Side-chain swaps in a minibinder against UPF0285 protein MmiEs2_12720

The target, MmiEs2_12720 from Methanosarcinaceae: MIFLGVDHGTSAIRFAVMSDDLVRLFEIPRAKAGAMTLDELQRFIENNLGMSLSEIDLACLTYSMGDGISEICDLRFVQNRGVLETSGVGEKTNAGTKVFDLFAKDLCPAILLPGLHQNVPVTDARMQHFSHQASPEKIGIAFHAYSLGHRRFILSDIGSNTVTMAVLNNQILGAVDAAIFAPGTRHGPLDVNAIRAVDSGTQTANYAFSSAGVGDDKKALAFFVAMEISALDVLMKDYSASDYDILVAGSGGEEIEVRREISRLLQKPVESLGNRAAAIGCAEIARAVIFGEKSIFGIPVNFDLTAWEIRQGYGLEI

The starting binder, 66 residues long: MDFTVEAKVYRFKDLNGNNITKLSISAQNGDIKLRFKAFRRGDGSWYIRKPTEDMLEILKEVVKSL

In silico complex, binder last:
């Protein structure tokens, strides 16, 4: 069987094709995808797959904040591409929209992941004071770590954004989203000067968010990641799970200098999952759903493969 | 039928507890290659996407050997 994971990365859209435990990866730069028609995009994807999209048994996608849905569901039937807001913070208008719209043409079975938000109450109740804890692709990263055999871990996805999650067995205990604390290279929390600039109308909140990163300051990047992991250590200890793995993902997590500094600050080993873990995790979720998994980290699955196959297939009595 | 046929059989339960049989079929006749899938719930009808006459013939032969 063939599973497809799709991750909407900041610089590129990443694809993981899974067949019999073999994973093949490809990507398209966002600018290039944004310039394509839907037919050109379909041909590009199919050429890289080496097959028709109709040969995919299930695709798993992410889109933006995923805050308009509360369950893993059929991509075709969601409103507003599964988001509450079409503009503002986290707005995506080009490449991500076209990839979503391509799969919405019902060329293969496709599911959409929600984010961890207030209408997906699967985390510790104290963490639910945040309206948004993580975007959908972070669930993919966490599921990839789980699929590798990790059961107790704190995971930081380090890139343009920094997002950190605490996971115990099949539960995400909580996550700290990019807007809350640890800055990435580009995005981060608003400080007082940024809030004043937004209030005065000299910049938008989305511009302030996407300008709050630490840039190329790798020591600062690692420092804030270590602080955010240390914040979630409190949660792991409260669950009596103090013996946990420290995992990092994303482009920042692949940098040996960043990992060494985090490890030095925390006095613990740090393992990298690479920068494609989200796409691989989405393919692994698609596989789990096809084989009858009713939930992923407590998030309900609402997808009927039988109804899809009957709607799209030619019926033959033999 | 002049096709050499390989079929992978997957048997599992869906979210509603239905027994599913899925076939991944690869067939070859010289330079002609066909790859397609077929789906059945329980003992019901087989479903295939955009079938050709050759695909329907191949499916009938594969099902006889199940």
């Amino acid at each position: 069987m063939i599973f497809l994971g799709v991750d909407h990365g900041t610089s590129a859209i990443r694809f993981a094709v899974m067949s019999d435990d073999l994973v093949r990866l490809f990507e398209i730069p966002r600018a290039k995808a944004g310039a394509m028609t839907l037919d050109e995009l379909q041909r590009f994807i199919e050429n890289n797959l080496g097959m028709s999209l109709s040969e995919i048994d299930l695709a798993c996608l992410t889109y933006s904040m995923g805050d308009g849905i509360s369950e893993i569901c059929d991509l075709r039937f969601v409103q507003n591409r599964g988001v509450l807001e079409t503009s503002g913070v986290g707005e995506k208008t080009n490449a991500g929209t076209k990839v979503f719209d391509l799969f919405a043409k019902d060329l293969c079975p496709a599911i959409l992941l929600p984010g961890l938000h207030q209408n997906v109450p699967v985390t510790d109740a104290r963490m639910q004071h945040f309206s948004h804890q993580a975007s959908p692709e972070k669930i993919g990263i966490a599921f990839h770590a789980y699929s590798l055999g990790h059961r107790r871990f704190i995971l930081s996805d380090i890139g343009s954004n920094t997002v950190t999650m605490a996971v115990l067995n099949n539960q995400i205990l909580g996550a700290v989203d990019a807007a809350i604390f640890a800055p990435g290279t580009r995005h981060g929390p608003l400080d007082v000067n940024a809030i004043r600039a937004v209030d005065s109308g000299t910049q938008t909140a989305n511009y302030a968010f996407s300008s709050a990163g630490v840039g190329d300051d790798k020591k600062a990047l690692a420092f804030f990641v270590a602080m955010e992991i240390s914040a979630l250590d409190v949660l792991m200890k409260d669950y009596s799970a103090s013996d946990y793995d420290i995992l990092v993902a994303g482009s920042g997590g692949e940098e040996i200098e960043v990992r060494r500094e985090i490890s030095r600050l925390l006095q613990k080993p740090v393992e990298s999952l690479g920068n494609r873990a989200a796409a691989i995790g989405c393919a692994e979720i698609a596989r789990a759903v096809i084989f009858g998994e009713k939930s992923i980290f407590g998030i309900p699955v609402n997808f009927d493969l039988t109804a899809w196959e009957i709607r799209q297939g030619y019926g033959l009595e033999i | 039928m002049d096709f050499t046929v390989e079929a992978k059989v997957y048997r599992f339960k869906d979210l509603n507890g239905n027994n599913i049989t899925k076939l991944s079929i690869s067939a070859q006749n010289g330079d002609i290659k066909l790859r397609f899938k077929a789906f059945r719930r329980g003992d019901g009808s087989w479903y295939i996407r955009k079938p050709t006459e050759d695909m329907l013939e191949i499916l009938k032969e594969v099902v006889k050997s199940l």

The site lies mostly in the target's C-terminal region, together with its M1 and its acidic E55 and D57. The binder's fourth strand pairs with the backbone of target Y314 and L316, while its other strands and its helix supply side chains. All structures and binding effects here are computed, not measured.

Would ordering F12W+S45K give me a better binder than the start? Yes, a much better one is predicted, and it becomes the running best. On the first strand, tryptophan keeps phenylalanine's contacts with target M1 and F291, reaches L305, and trades packing against I290 for a hydrogen bond to its backbone. The loop lysine lies along target G315, L316 and E317, a stretch serine hardly reached. Both larger side chains cover more surface, so either could be responsible.

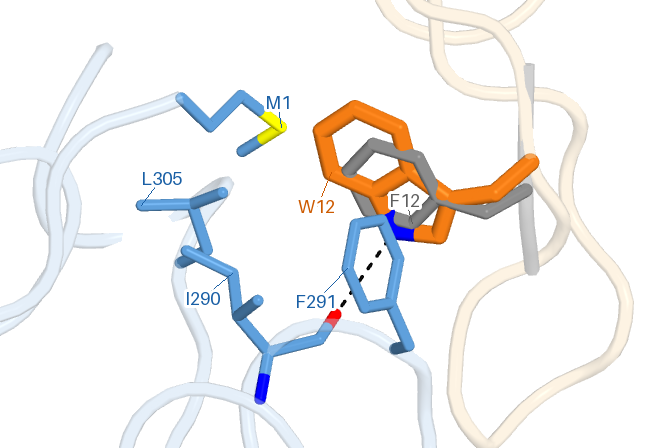
F12W beside target M1, I290, F291 and L305, with the old side chain gray, the new one orange and target residues blue. Dashes in these pictures mark polar contacts in a single prediction; some don't hold up in repeat predictions, and the text doesn't count them.

Does L15Q raise binding? It does in the prediction, so the swap is carried forward. This loop residue still touches target G292 but loses K294. The contacts do not explain the gain, though a polar amide may suit a loop better than leucine does.

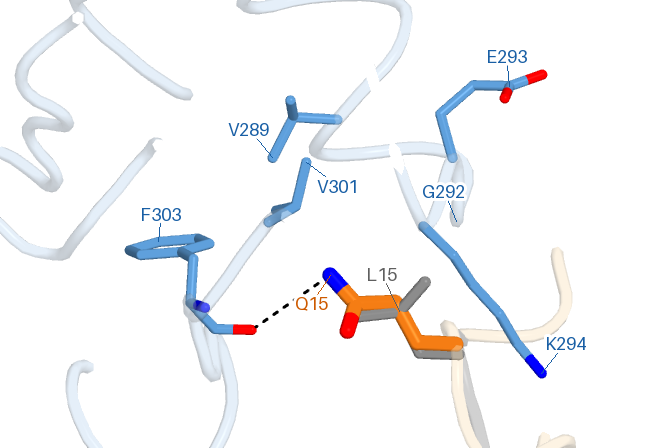
L15Q among target residues including G292, E293 and K294.

Is K45R+I48T good or bad news for binding? Very bad news, as modelled, and the running best stays. Arginine keeps lysine's contacts and adds a salt bridge to target E317. Threonine preserves the fourth strand's backbone bond to target Y314 but loses isoleucine's packing there. That hydrophobic contact may matter more than the new charge pair, although neither swap is tested alone.

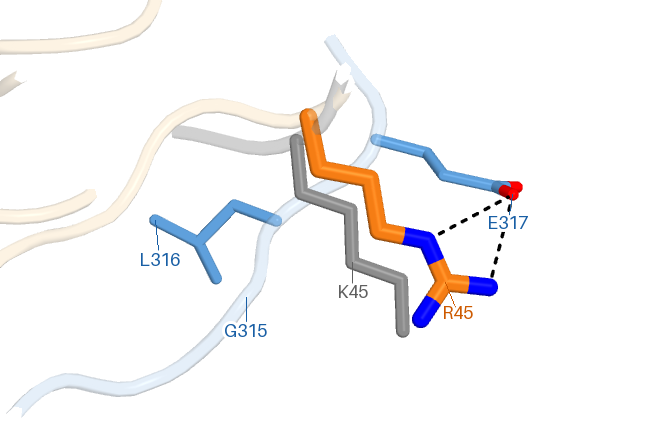
K45R beside target G315, L316 and E317.

Does I48L raise, lower or preserve binding? It lowers predicted binding sharply and is dropped. The backbone bond survives, but leucine leans on target L316 instead of Y314, and binder L56 also loses touch with that tyrosine. Since leucine and isoleucine are isomers, shape probably matters here as well as hydrophobicity.

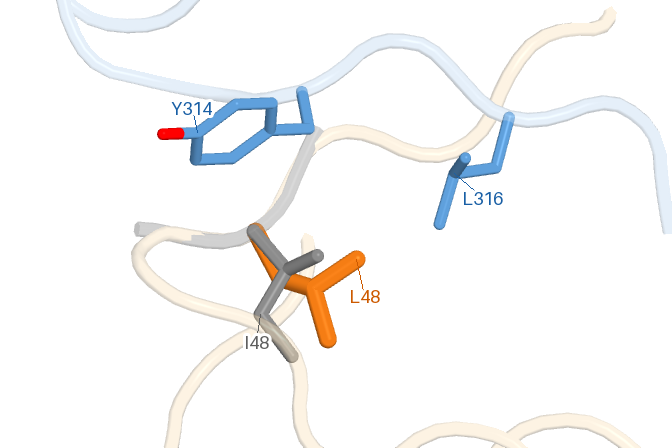
I48L beside target Y314 and L316.

For W12Y+K22R, which way does binding move, if at all? Steeply downward, by computation, so neither swap stays. Tyrosine rests against target M1, I290 and F291, but lacks tryptophan's hydrogen bond and its reach to L305. On the second strand, arginine retains the salt bridges to target D57 and E309 and adds contact with M1. The lost indole is a plausible cause, but the pair cannot be separated.

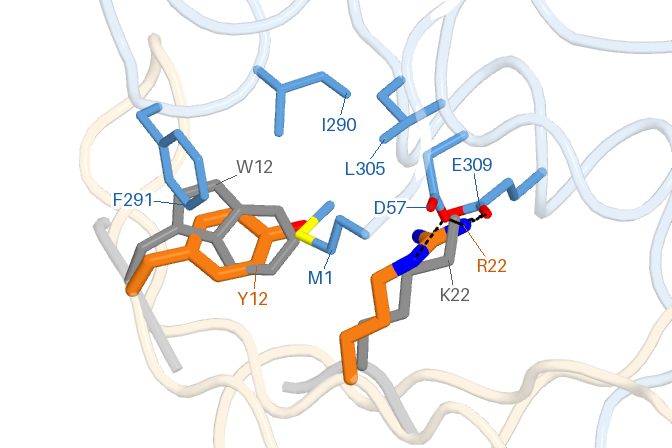
W12Y+K22R with target M1, D57, I290, F291, L305 and E309.

Which word fits W12F+I48V, stronger or weaker? Weaker, in the prediction, and the running best stands. Phenylalanine keeps the packing on target M1, F291 and L305 but has no ring NH to donate to the I290 backbone. The shorter valine holds the strand pairing while losing side-chain contact with target Y314. Either loss could contribute.

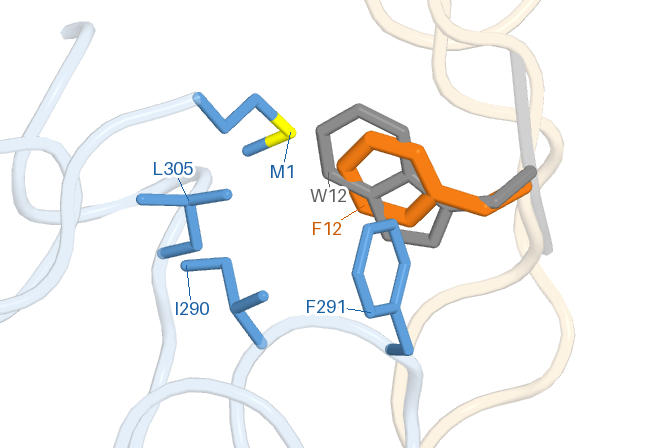
W12F beside target M1, I290, F291 and L305.

Would ordering P51V give me a better binder than I have now? No, a far worse one is expected. Proline, in the loop after the fourth strand, rests on target Y314. The variant cannot be placed reliably on the target, so it is only a guess that proline's rigid ring holds this loop in shape.

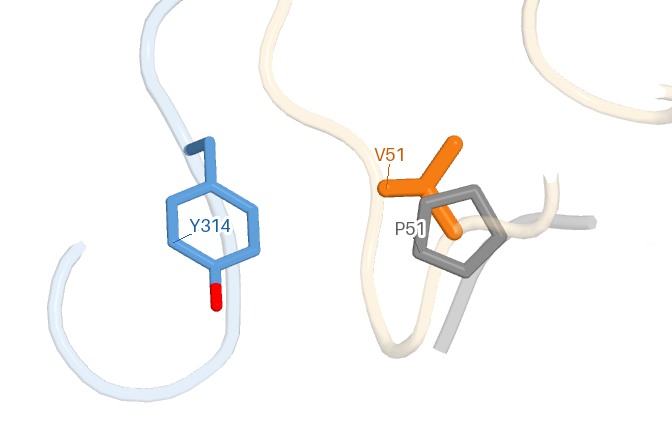
P51V beside target Y314.

Does D14L+Q15S raise binding? It doesn't; predicted binding falls greatly, and both swaps are discarded. In the running best, D14 on the first strand only grazes target G292, while binder Q15 sits against it. The variant has no dependable bound structure, so contacts cannot explain the fall.

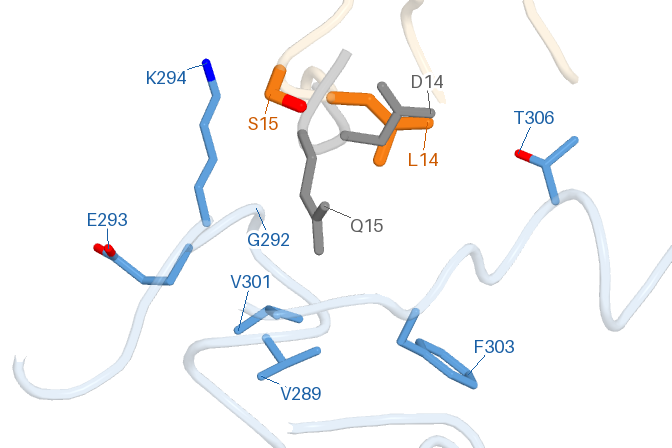
D14L+Q15S near target residues including V289, G292 and K294.

Is F39E+L59V good or bad news for binding? The prediction is very bad news, and the pair is set aside. Binder F39, on the third strand, lies against target L305, T306 and E309, while binder L59 reaches from the helix to target I318. The new contacts are uncertain. Glutamate would replace a ring with negative charge beside an acidic residue, and valine would shorten the helix's reach.

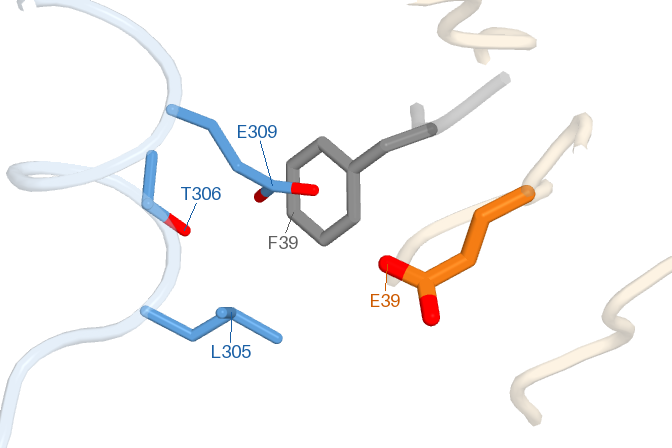
F39E beside target L305, T306 and E309.

Does I20Q raise, lower or preserve binding? It lowers modelled binding severely, so isoleucine stays. This second-strand residue only brushes target T306, yet the variant yields no trustworthy complex. Perhaps the hydrophobic, beta-branched side chain supports the binder's own sheet.

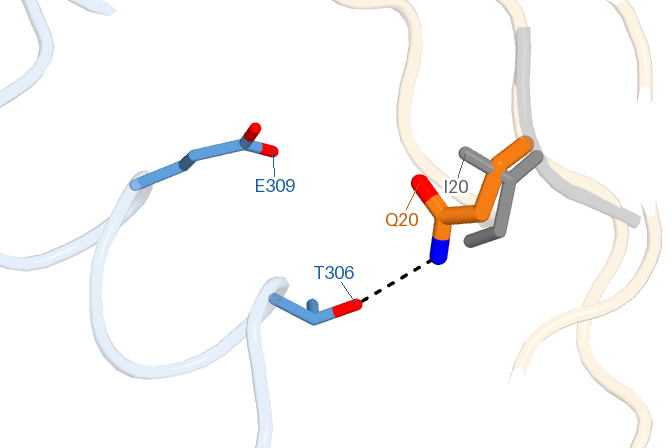
I20Q near target T306 and E309.

For N16K+R41V, which way does binding move, if at all? Upward: predicted binding improves, and this variant becomes the running best. The loop asparagine had no lasting target partner, whereas lysine forms a salt bridge with target D304. Valine, which generally suits strands, keeps arginine's contact with target T306. Binder Q15 also gains a hydrogen bond to the backbone of target V289 and contact with K294. The charge pair is an appealing explanation, but neither swap is isolated.

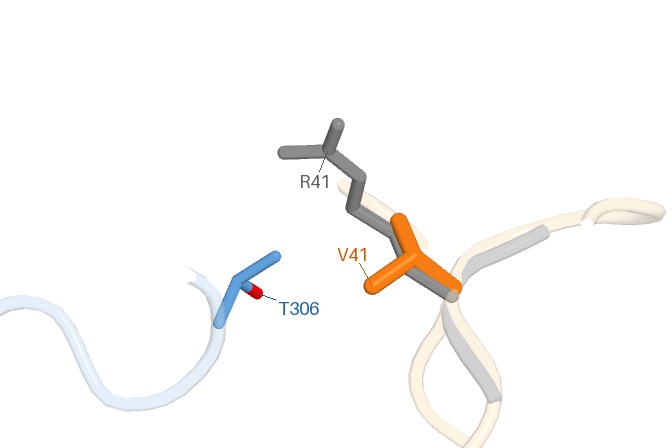
R41V beside target T306.

Which word fits F39G, stronger or weaker? Much weaker, as computed, so phenylalanine is kept. Glycine has no side chain to replace the ring against target L305, T306 and E309. It probably leaves a gap and may also loosen the strand.

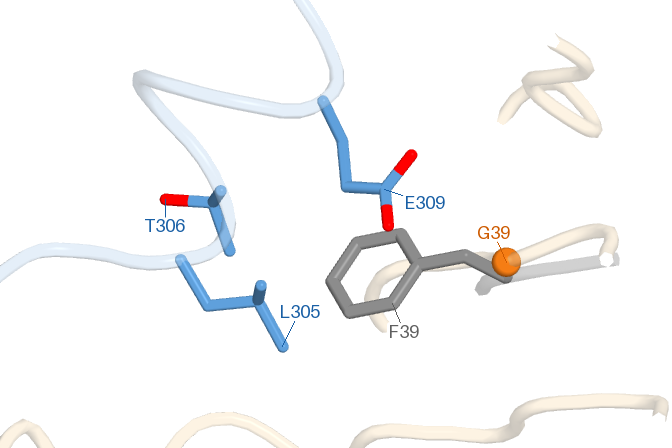
F39G beside target L305, T306 and E309.

Would ordering I20E+K22R give me a better binder? No, the prediction is far worse than for the running best. There, binder I20 scarcely meets target T306, and binder K22 bridges target D57 and E309. No reliable placement shows what the replacements do. The result fits a need for a nonpolar residue at binder position 20, though arginine may share the blame.

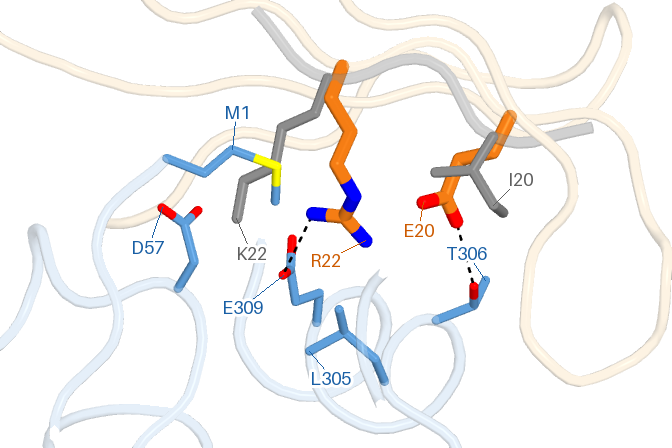
I20E+K22R with target M1, D57, L305, T306 and E309.

Does Y47W raise binding? It doesn't; predicted binding is about flat, and tyrosine stays. On the fourth strand, tryptophan keeps the contacts with target I310 and G315 and adds G313 and Y314. There seems to be room for either ring, but touching more residues brings no clear benefit.

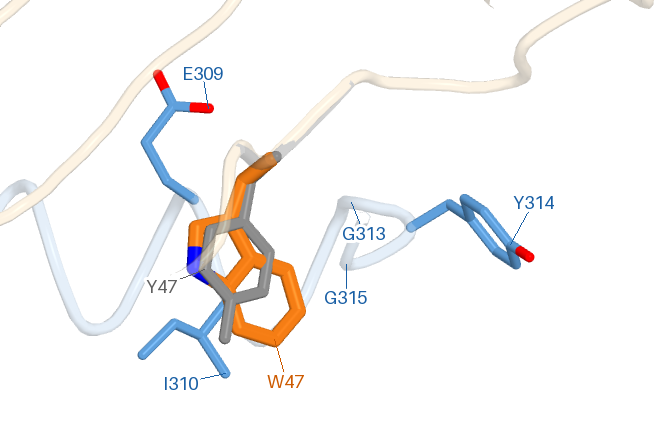
Y47W beside target E309, I310, G313, Y314 and G315.

Is K37H+F39K good or bad news for binding? Very bad news, by prediction, and neither third-strand swap is kept. Histidine still hydrogen-bonds to target E55 but gives up the salt bridge to D57. The new lysine bridges target D57 and E309, yet loses the ring's packing on L305 and T306. The new charge pairs apparently cannot repay the combined losses.

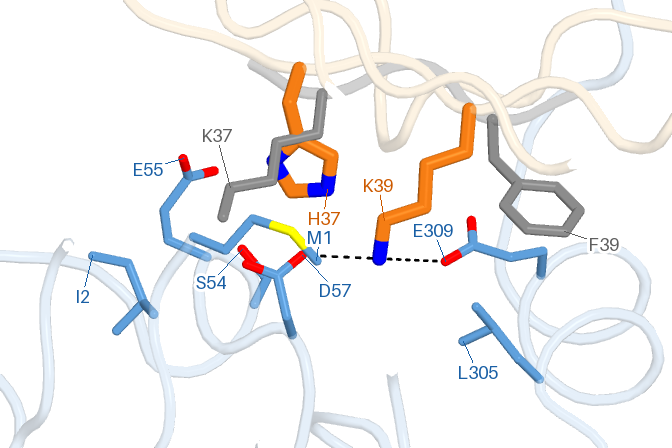
K37H+F39K with target residues including E55, D57, L305 and E309.

Does W12F+F39Y raise, lower or preserve binding? It lowers computed binding greatly, leaving the running best unchanged. Phenylalanine covers tryptophan's patch but forfeits the hydrogen bond to target I290. Tyrosine gains a hydrogen bond to target D57 while losing contact with T306. Either swap could be at fault, but keeping both positions aromatic is evidently not enough.

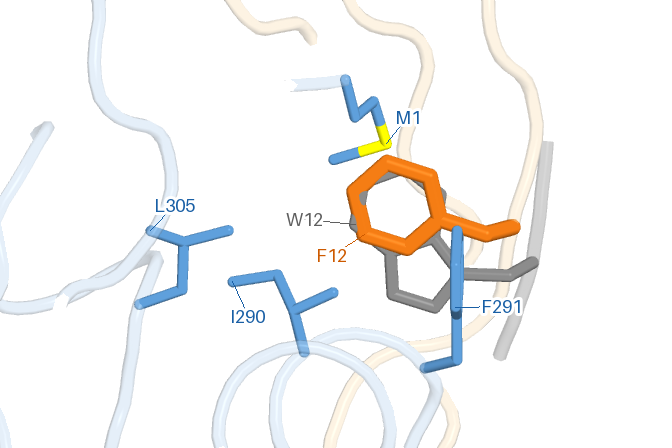
W12F with target M1, I290, F291 and L305.

The best design overall carries F12W+L15Q+N16K+R41V+S45K. It is predicted to bind far better than the start, with a confidently modelled interface.

Its sequence: MDFTVEAKVYRWKDQKGNNITKLSISAQNGDIKLRFKAFRVGDGKWYIRKPTEDMLEILKEVVKSL

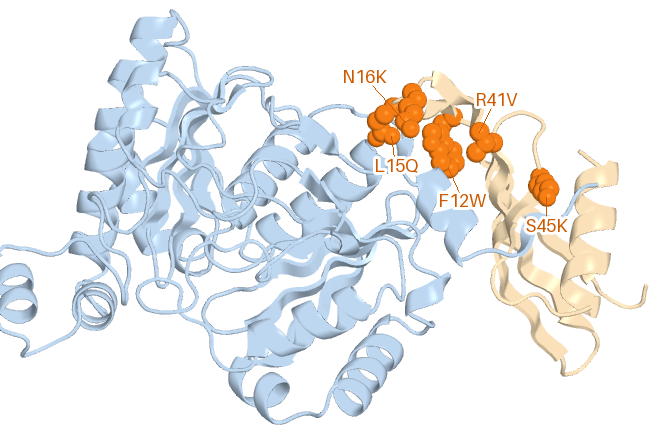
The final complex, with the target pale blue, the binder pale orange and side chains that differ from the start as orange spheres.

The predictions favor a binder that pairs its W46 and I48 backbone with target L316 and Y314 and packs closely around that pairing. Isoleucine at binder position 48 and proline at 51 fit against target Y314, while the binder's helix covers target I318. They also favor tryptophan at 12, which hydrogen-bonds to the backbone of target I290, and phenylalanine at 39 against the target helix bearing L305. Binder position 47 accepts tyrosine or tryptophan.

Around these, the favored design has glutamine at 15, valine at 41 and lysine at 45, with positive side chains at 16, 22, 35 and 37 facing the target's acidic residues. The predictions disfavor removing the ring at 39, reshaping 48, exchanging proline 51 for valine or making 20 polar. Variants that gain salt bridges while giving up close packing also fare poorly.